# Reading a nanobody interface with ethanolamine-phosphate cytidylyltransferase

The target is ethanolamine-phosphate cytidylyltransferase from Sulfitobacter, possibly a single domain of it: MRIRPEAPRVILTYGRFDLFHQGHVGFLRQASQLGGELIVGCATDDYAAALGQPCTMDYDARRALLESCRFVSRVIPHSNGNQKRTDIVNYNVCTLAMGMEHAGAMDDVQDIAQVLYLSRETLMPKDHRRLKPIQQIAFG

The starting binder is a 116-residue nanobody: QLQLVESGGGLVQAGGSLRLSCTASGSVYIMGWFRQGPGKEREFVAYIDWYDGITYYADSVKGRFTISRDNAKNTLYLQMNSLKSEDTAVYYCAALTPRNFDNLVWGKGTRVTVSS

This is the structural model for those sequences.
Amino acid sequence: MRIRPEAPRVILTYGRFDLFHQGHVGFLRQASQLGGELIVGCATDDYAAALGQPCTMDYDARRALLESCRFVSRVIPHSNGNQKRTDIVNYNVCTLAMGMEHAGAMDDVQDIAQVLYLSRETLMPKDHRRLKPIQQIAFG
Amino acid sequence: QLQLVESGGGLVQAGGSLRLSCTASGSVYIMGWFRQGPGKEREFVAYIDWYDGITYYADSVKGRFTISRDNAKNTLYLQMNSLKSEDTAVYYCAALTPRNFDNLVWGKGTRVTVSS
């Protein structure tokens, strides 16, 4: 049995990406390096709220920031909890890459995609004193 | 696991003031407050950058509420002045941590009731 030797071509990740900052950019860079195309499922406002994770910026603003990030190939809406398997099939996803806080939680799709959990902690600036959300800077 | 413990909620008459507190058990880089009024969705109130102190407020509370922190006590505060009946809600402390900066960690909430 043979596993493909090249990095997966399509990478999928999900998140809110609220209060978008350099840590989010670092995570997206890390995920993009796993393959040739990175798709980001960005939580819609209603879905994030339904998960108890209401966003400060609306979906369109969060999507626009993600689309401006050079590591992101495409942004799709993440609007329900049953979307993961459908997205993997529809976009021909090889790897689902999530933050380490989700470890084990996405293992139910291991039958159809590689699942990787990436540490976020090393992506934070060593000096937390200068971490500012881009939304604050742009309107400041 | 980060824990957030709120206190300071209670009953207050319109026009009055309350001060909420929230103590964090570990490292945070942003902390803030959300609230959920009767029959309403949880809404953003205010947040503060933990080390430089820069603040952001929802329009509905600007000029009436002041968010602050005490780094030595690892404690977040919300000074609520000129309270209105529409400020009645459960107030939730929330934080972002270096380990998980995409998802908020929540406290259990503290109830504020503003009577007319």
């Amino acid at each position: 049995m043979r596993i493909r030797p090249e990095a997966p071509r399509v990478i999928l990740t999900y998140g809110r990406f609220d209060l978008f900052h350099q840590g989010h950019v670092g995570f997206l860079r890390q995920a993009s390096q796993l393959g040739g195309e990175l798709i980001v499922g960005c939580a819609t406002d209603d879905y994030a709220a339904a998960l108890g994770q209401p966003c400060t910026m609306d979906y369109d603003a969060r999507r626009a920031l993600l689309e401006s990030c050079r590591f992101v190939s495409r942004v799709i809406p993440h609007s329900n909890g049953n979307q993961k398997r459908t997205d993997i099939v529809n976009y021909n996803v090889c790897t689902l890459a999530m933050g380490m806080e989700h470890a084990g939680a996405m293992d139910d799709v291991q039958d159809i995609a590689q699942v990787l959990y990436l540490s976020r902690e090393t992506l934070m600036p060593k000096d937390h004193r200068r971490l500012k959300p881009i939304q604050q800077i742009a309107f400041g | 696991q980060l824990q957030l413990v709120e206190s300071g909620g209670g009953l207050v008459q319109a026009g009055g003031s309350l001060r909420l507190s929230c103590t964090a058990s570990g490292s945070v880089y942003i902390m803030g407050w959300f609230r959920q009024g009767p029959g309403k969705e949880r809404e953003f109130v205010a947040y503060i950058d933990w080390y430089d102190g820069i603040t952001y407020y929802a329009d509905s509370v600007k000029g009436r509420f002041t968010i602050s922190r005490d780094n030595a006590k690892n404690t977040l505060y919300l000074q609520m002045n000129s309270l209105k009946s529409e400020d009645t809600a459960v107030y939730y402390c929330a934080a972002l941590t270096p380990r998980n900066f995409d998802n908020l960690v929540w406290g259990k909430g503290t109830r504020v009731t503003v009577s007319s």

Numbering runs sequentially along each chain, without an antibody scheme. All structures and effects on binding here are computed estimates, not measurements.

The site is mostly loops. It offers the target's hydrophobic L19, M124, L131 and P133, histidines H21 and H24, and charged residues including R120, E121, R129 and K132. Each mutant is made from, and compared with, the best design so far.

## 1. D52G

Q: Could D52G weaken the interaction with the target?

A: Yes, it is predicted to weaken it. Binder D52 only grazes target R129 and K132, and the mutant cannot be placed reliably. Glycine may sacrifice a loose attraction to those positive charges, or make the loop too flexible.

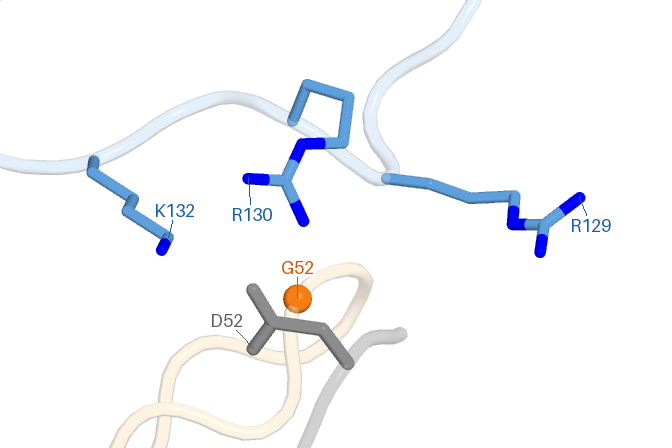
D52G laid onto the earlier pose near target R129 and K132, with the old side chain gray, the new residue orange and target residues blue. Only one of the repeated predictions is pictured each time, with dashes for its possible hydrogen bonds; the text follows the consensus of the predictions, so the two can differ.

## 2. F101L

Q: Suppose F101L is present. Does the nanobody become a poorer binder?

A: Yes, a far poorer one is predicted. Binder F101 nestles among target H21, G23, H24, R120, L123 and M124. The mutant has no dependable pose, but leucine presumably cannot fill this pocket as a broad, flat ring does.

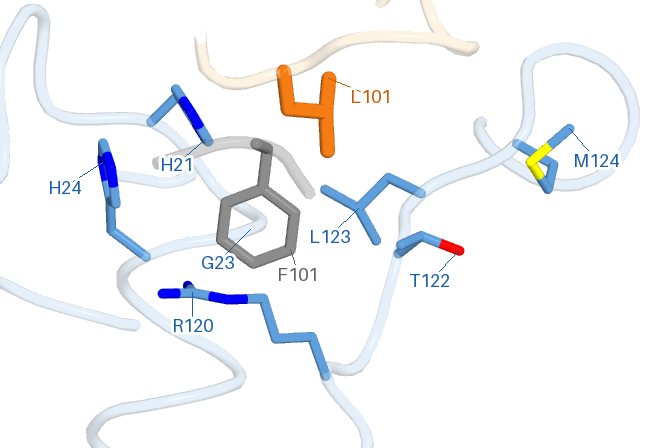
F101L beside target H21, H24, R120 and M124.

## 3. D52S and F101W

Q: Do D52S and F101W together reduce the binder's hold?

A: Yes, the modelled hold is reduced. Binder position 52 loses its charge near target R129 and K132, while a larger ring replaces the pocket-filling F101. The new contacts are uncertain, and either replacement could be responsible.

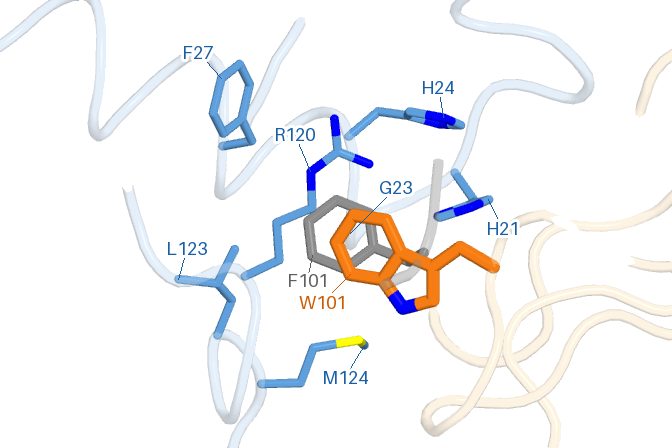
F101W beside target H21, H24, F27 and R120.

## 4. Y29I and I54P

Q: How do Y29I and I54P affect the thermodynamic favourability of binding?

A: It is predicted to go up, and both carry forward into the best design so far. Binder Y29 hydrogen-bonds to target H21 and lies against H21, M124 and L131, whereas isoleucine keeps only M124. Proline at binder position 54 gives up the contact with target K132. Elsewhere, binder L96 gains one with target L19. These contacts, mostly losses, do not explain the improvement, and neither replacement can be credited alone.

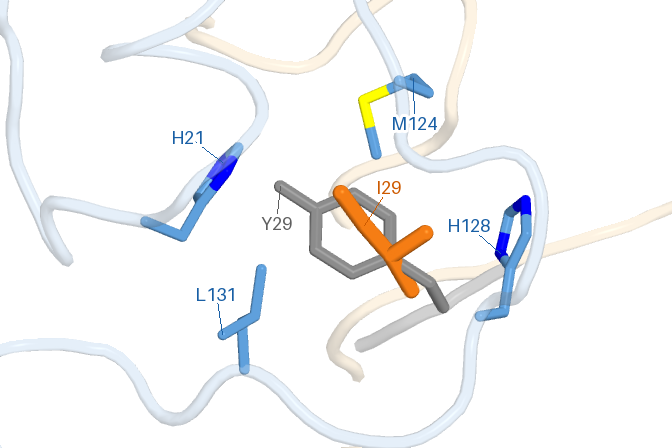
Y29I beside target H21, M124 and L131.

## 5. I30W

Q: Would I30W help or hurt the interaction?

A: It is expected to hurt badly. Binder I30 rests on target L19, a pairing of compact hydrophobic side chains. No convincing pose emerges with tryptophan, which may be too bulky here.

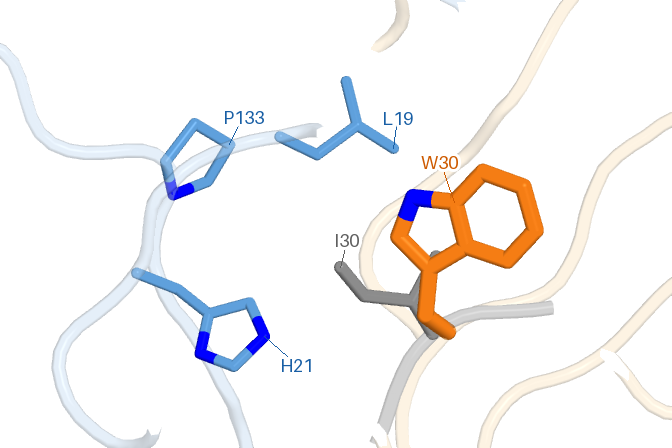
I30W beside target L19, H21 and P133.

## 6. D49F

Q: What does D49F do to affinity for the target?

A: It raises predicted affinity greatly, and F49 joins the best design so far. Binder D49 merely brushes target L131, K132 and P133, while phenylalanine packs against all of them and H21. The ring probably covers a largely nonpolar patch that suits a carboxylate poorly.

Binder P54 and Y56 now also reach target P133, and binder Y47 meets target T56. Binder R42 and L96 let go of target P54 and L19, respectively.

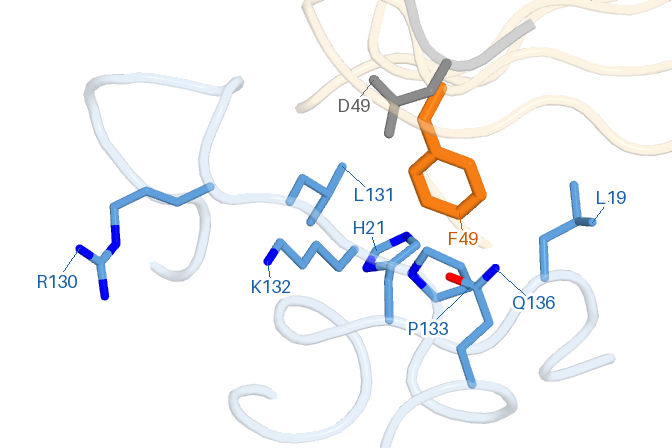
D49F beside target H21, L131, K132 and P133.

## 7. F49D and F101W

Q: Could F49D with F101W weaken the interaction?

A: Yes, the predicted weakening is large. Aspartate at binder position 49 keeps none of the ring's steady contacts. Binder W101 reaches target F27 but leaves G23 and M124. The pose shifts, and binder I29, Y56 and R99 also lose packing. Undoing D49F could account for much of the drop.

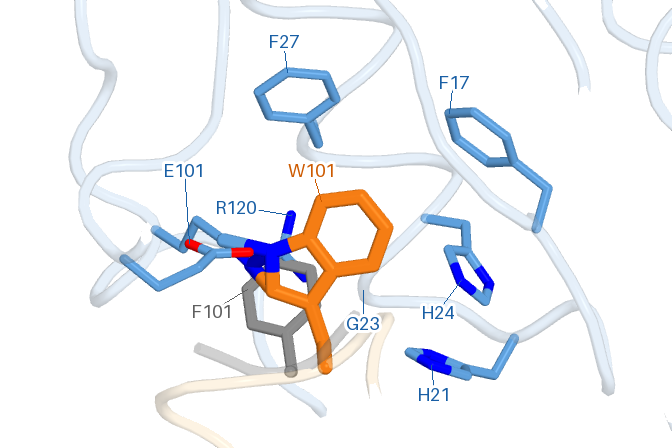
F101W among target H21, H24, F27 and R120.

## 8. Y51F and L96E

Q: Suppose Y51F and L96E are present. Is this a poorer binder?

A: No, it is predicted to be about as good, and neither replacement is kept. Binder F51 lies against target H128 and R129 as tyrosine does, suggesting that the hydroxyl is dispensable. Binder L96 hardly reaches target R16, while E96 hydrogen-bonds to target H21, with no evident net benefit.

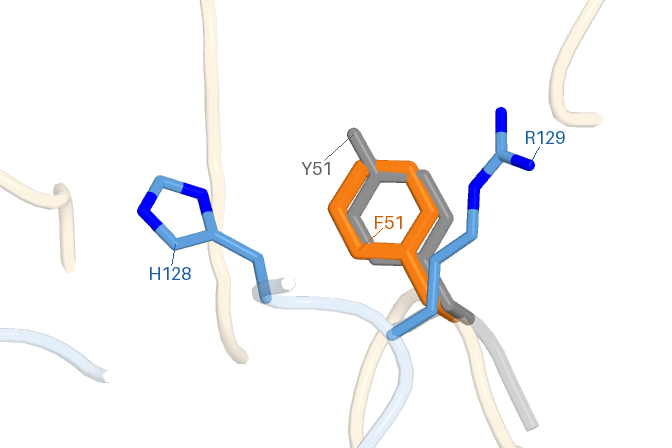
Y51F beside target H128 and R129.

## 9. D52T and L104V

Q: May I ask whether D52T with L104V reduces the hold?

A: Yes, the computed hold falls sharply. Binder D52 only skims target R129, whereas T52 contacts target R130 and K132 and hydrogen-bonds to the L131 backbone. Binder V104 retains the backbone hydrogen bond to target Q53, and binder R42 regains target P54. These contacts do not explain the loss, though the missing negative charge may contribute.

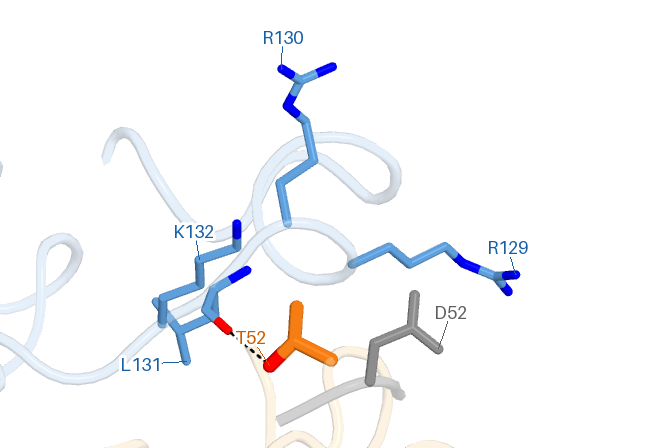
D52T beside target R129, R130, L131 and K132.

## 10. F49S and L104M

Q: How does the favourability of binding respond to F49S with L104M?

A: It goes down steeply in the prediction. The mutant has no trustworthy pose, so the fate of binder L104's backbone bond to target Q53 is unknown. Serine is probably too small and polar to replace binder F49 against target L131 and P133, although methionine may share the blame.

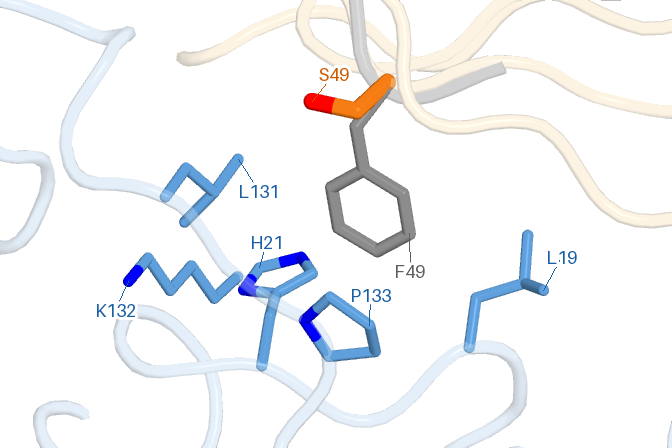
F49S laid onto the earlier pose near target H21, L131 and P133.

## 11. F49D and N103P

Q: Would F49D with N103P help or hurt?

A: The pair is predicted to hurt severely. It removes both binder F49's ring and the N103 side chain that rests on target Q53, and the mutant's placement is uncertain. Proline might also distort the loop, but its effect is not isolated.

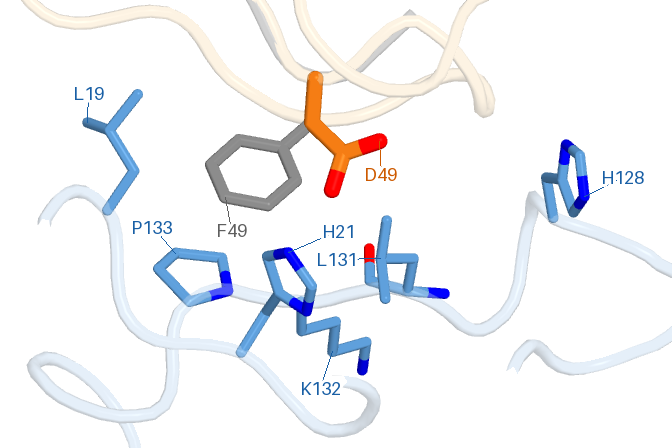
F49D laid onto the earlier pose near target H21, L131, K132 and P133.

## 12. F49L and Y56F

Q: Can you tell me what F49L and Y56F do to affinity?

A: They lower predicted affinity greatly. Binder L49 just grazes target L131. Binder F56 loses tyrosine's contacts with target P133 and Q136, and binder P54 also parts from target P133. Hydrophobicity without the ring's reach may be insufficient at position 49, though both replacements could contribute.

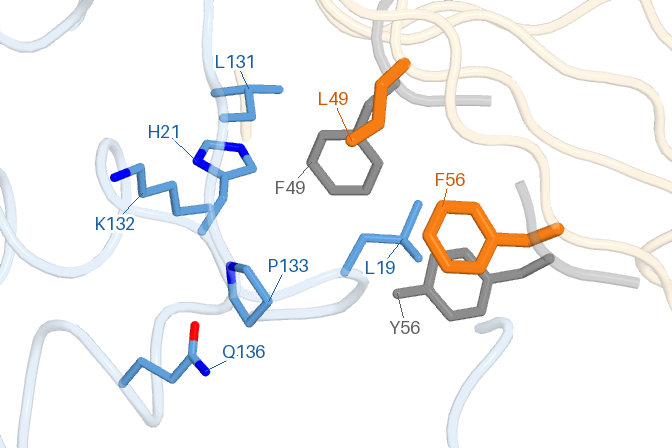
F49L and Y56F beside target L131, P133 and Q136.

## 13. P98E

Q: Could P98E weaken the interaction?

A: Unlikely; it is expected to stay similar, and proline remains. Binder P98 touches target E121 and shares a backbone hydrogen bond with it, whereas E98's backbone bonds to target R120. Binder R99 trades its salt bridge with target E121 for contacts with target M100, and binder I30 moves from target L19 to H21. These exchanges appear to balance.

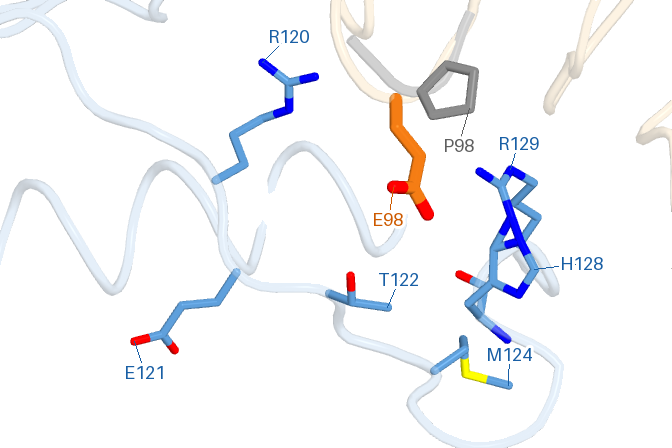
P98E beside target R120 and E121.

## 14. Y47N and Y56V

Q: Suppose Y47N and Y56V are present. Does binding suffer?

A: No, modelled binding is about as good, and the best design so far stands. Binder N47 keeps target L19 but loses T56, while binder V56 has no lasting contact with target P133 or Q136. Neither tyrosine seems essential, which points towards F49L as the likelier problem in mutant 12.

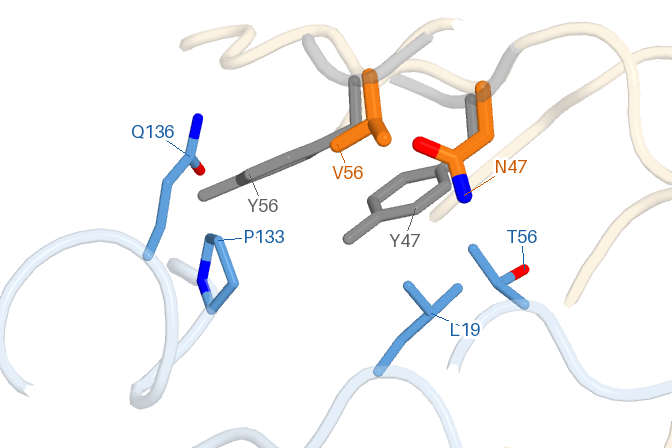
Y47N and Y56V beside target L19, T56, P133 and Q136.

## 15. D102Y

Q: Does D102Y reduce how well the binder holds on?

A: Yes, the predicted hold is much reduced. Binder D102 fits against target G15 and R16 and hydrogen-bonds to the backbone of R16 and F17. Tyrosine yields no reliable pose. A small carboxylate suits backbone NH groups, and a bulky phenol probably cannot reproduce that fit.

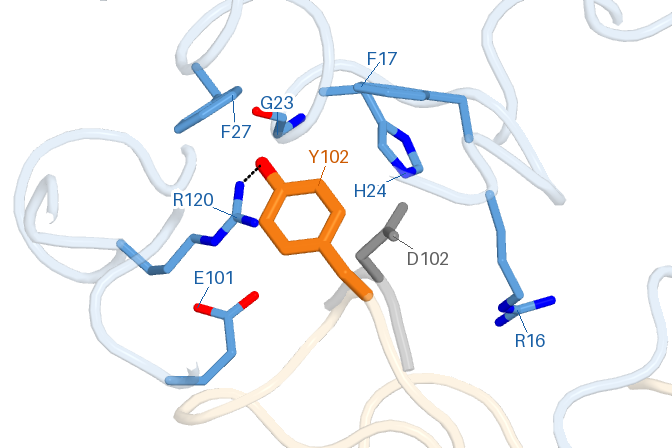
D102Y beside target R16, F17 and H24.

## The resulting design

The best design overall is mutant 6, which carries Y29I, D49F and I54P: QLQLVESGGGLVQAGGSLRLSCTASGSVIIMGWFRQGPGKEREFVAYIFWYDGPTYYADSVKGRFTISRDNAKNTLYLQMNSLKSEDTAVYYCAALTPRNFDNLVWGKGTRVTVSS

Its interface is modelled with confidence, and it is predicted to bind far better than the start.

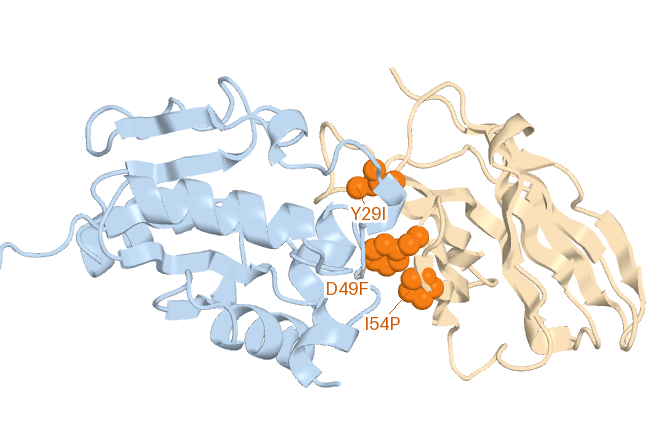
The whole final complex, with the target pale blue, the binder pale orange and the side chains that differ from the start as orange spheres.

## What this target wants

The predictions favour three anchors on the binder: phenylalanine at 49 against target H21 and L131 to P133, phenylalanine at 101 among target H21, H24, R120 and M124, and aspartate at 102 against the target's R16 and F17 backbone. They also favour keeping binder I30 compact and D52 acidic, with I29 and P54 supported as a pair.

Binder positions 47, 51, 56, 96 and 98 appear more forgiving. The predictions argue against small, polar or aliphatic substitutes for F49, leucine and possibly tryptophan at 101, and large aromatics at 30 or 102. Extra contacts alone do not ensure better predicted binding; what seems to count is how well each anchor's shape and chemistry match its site.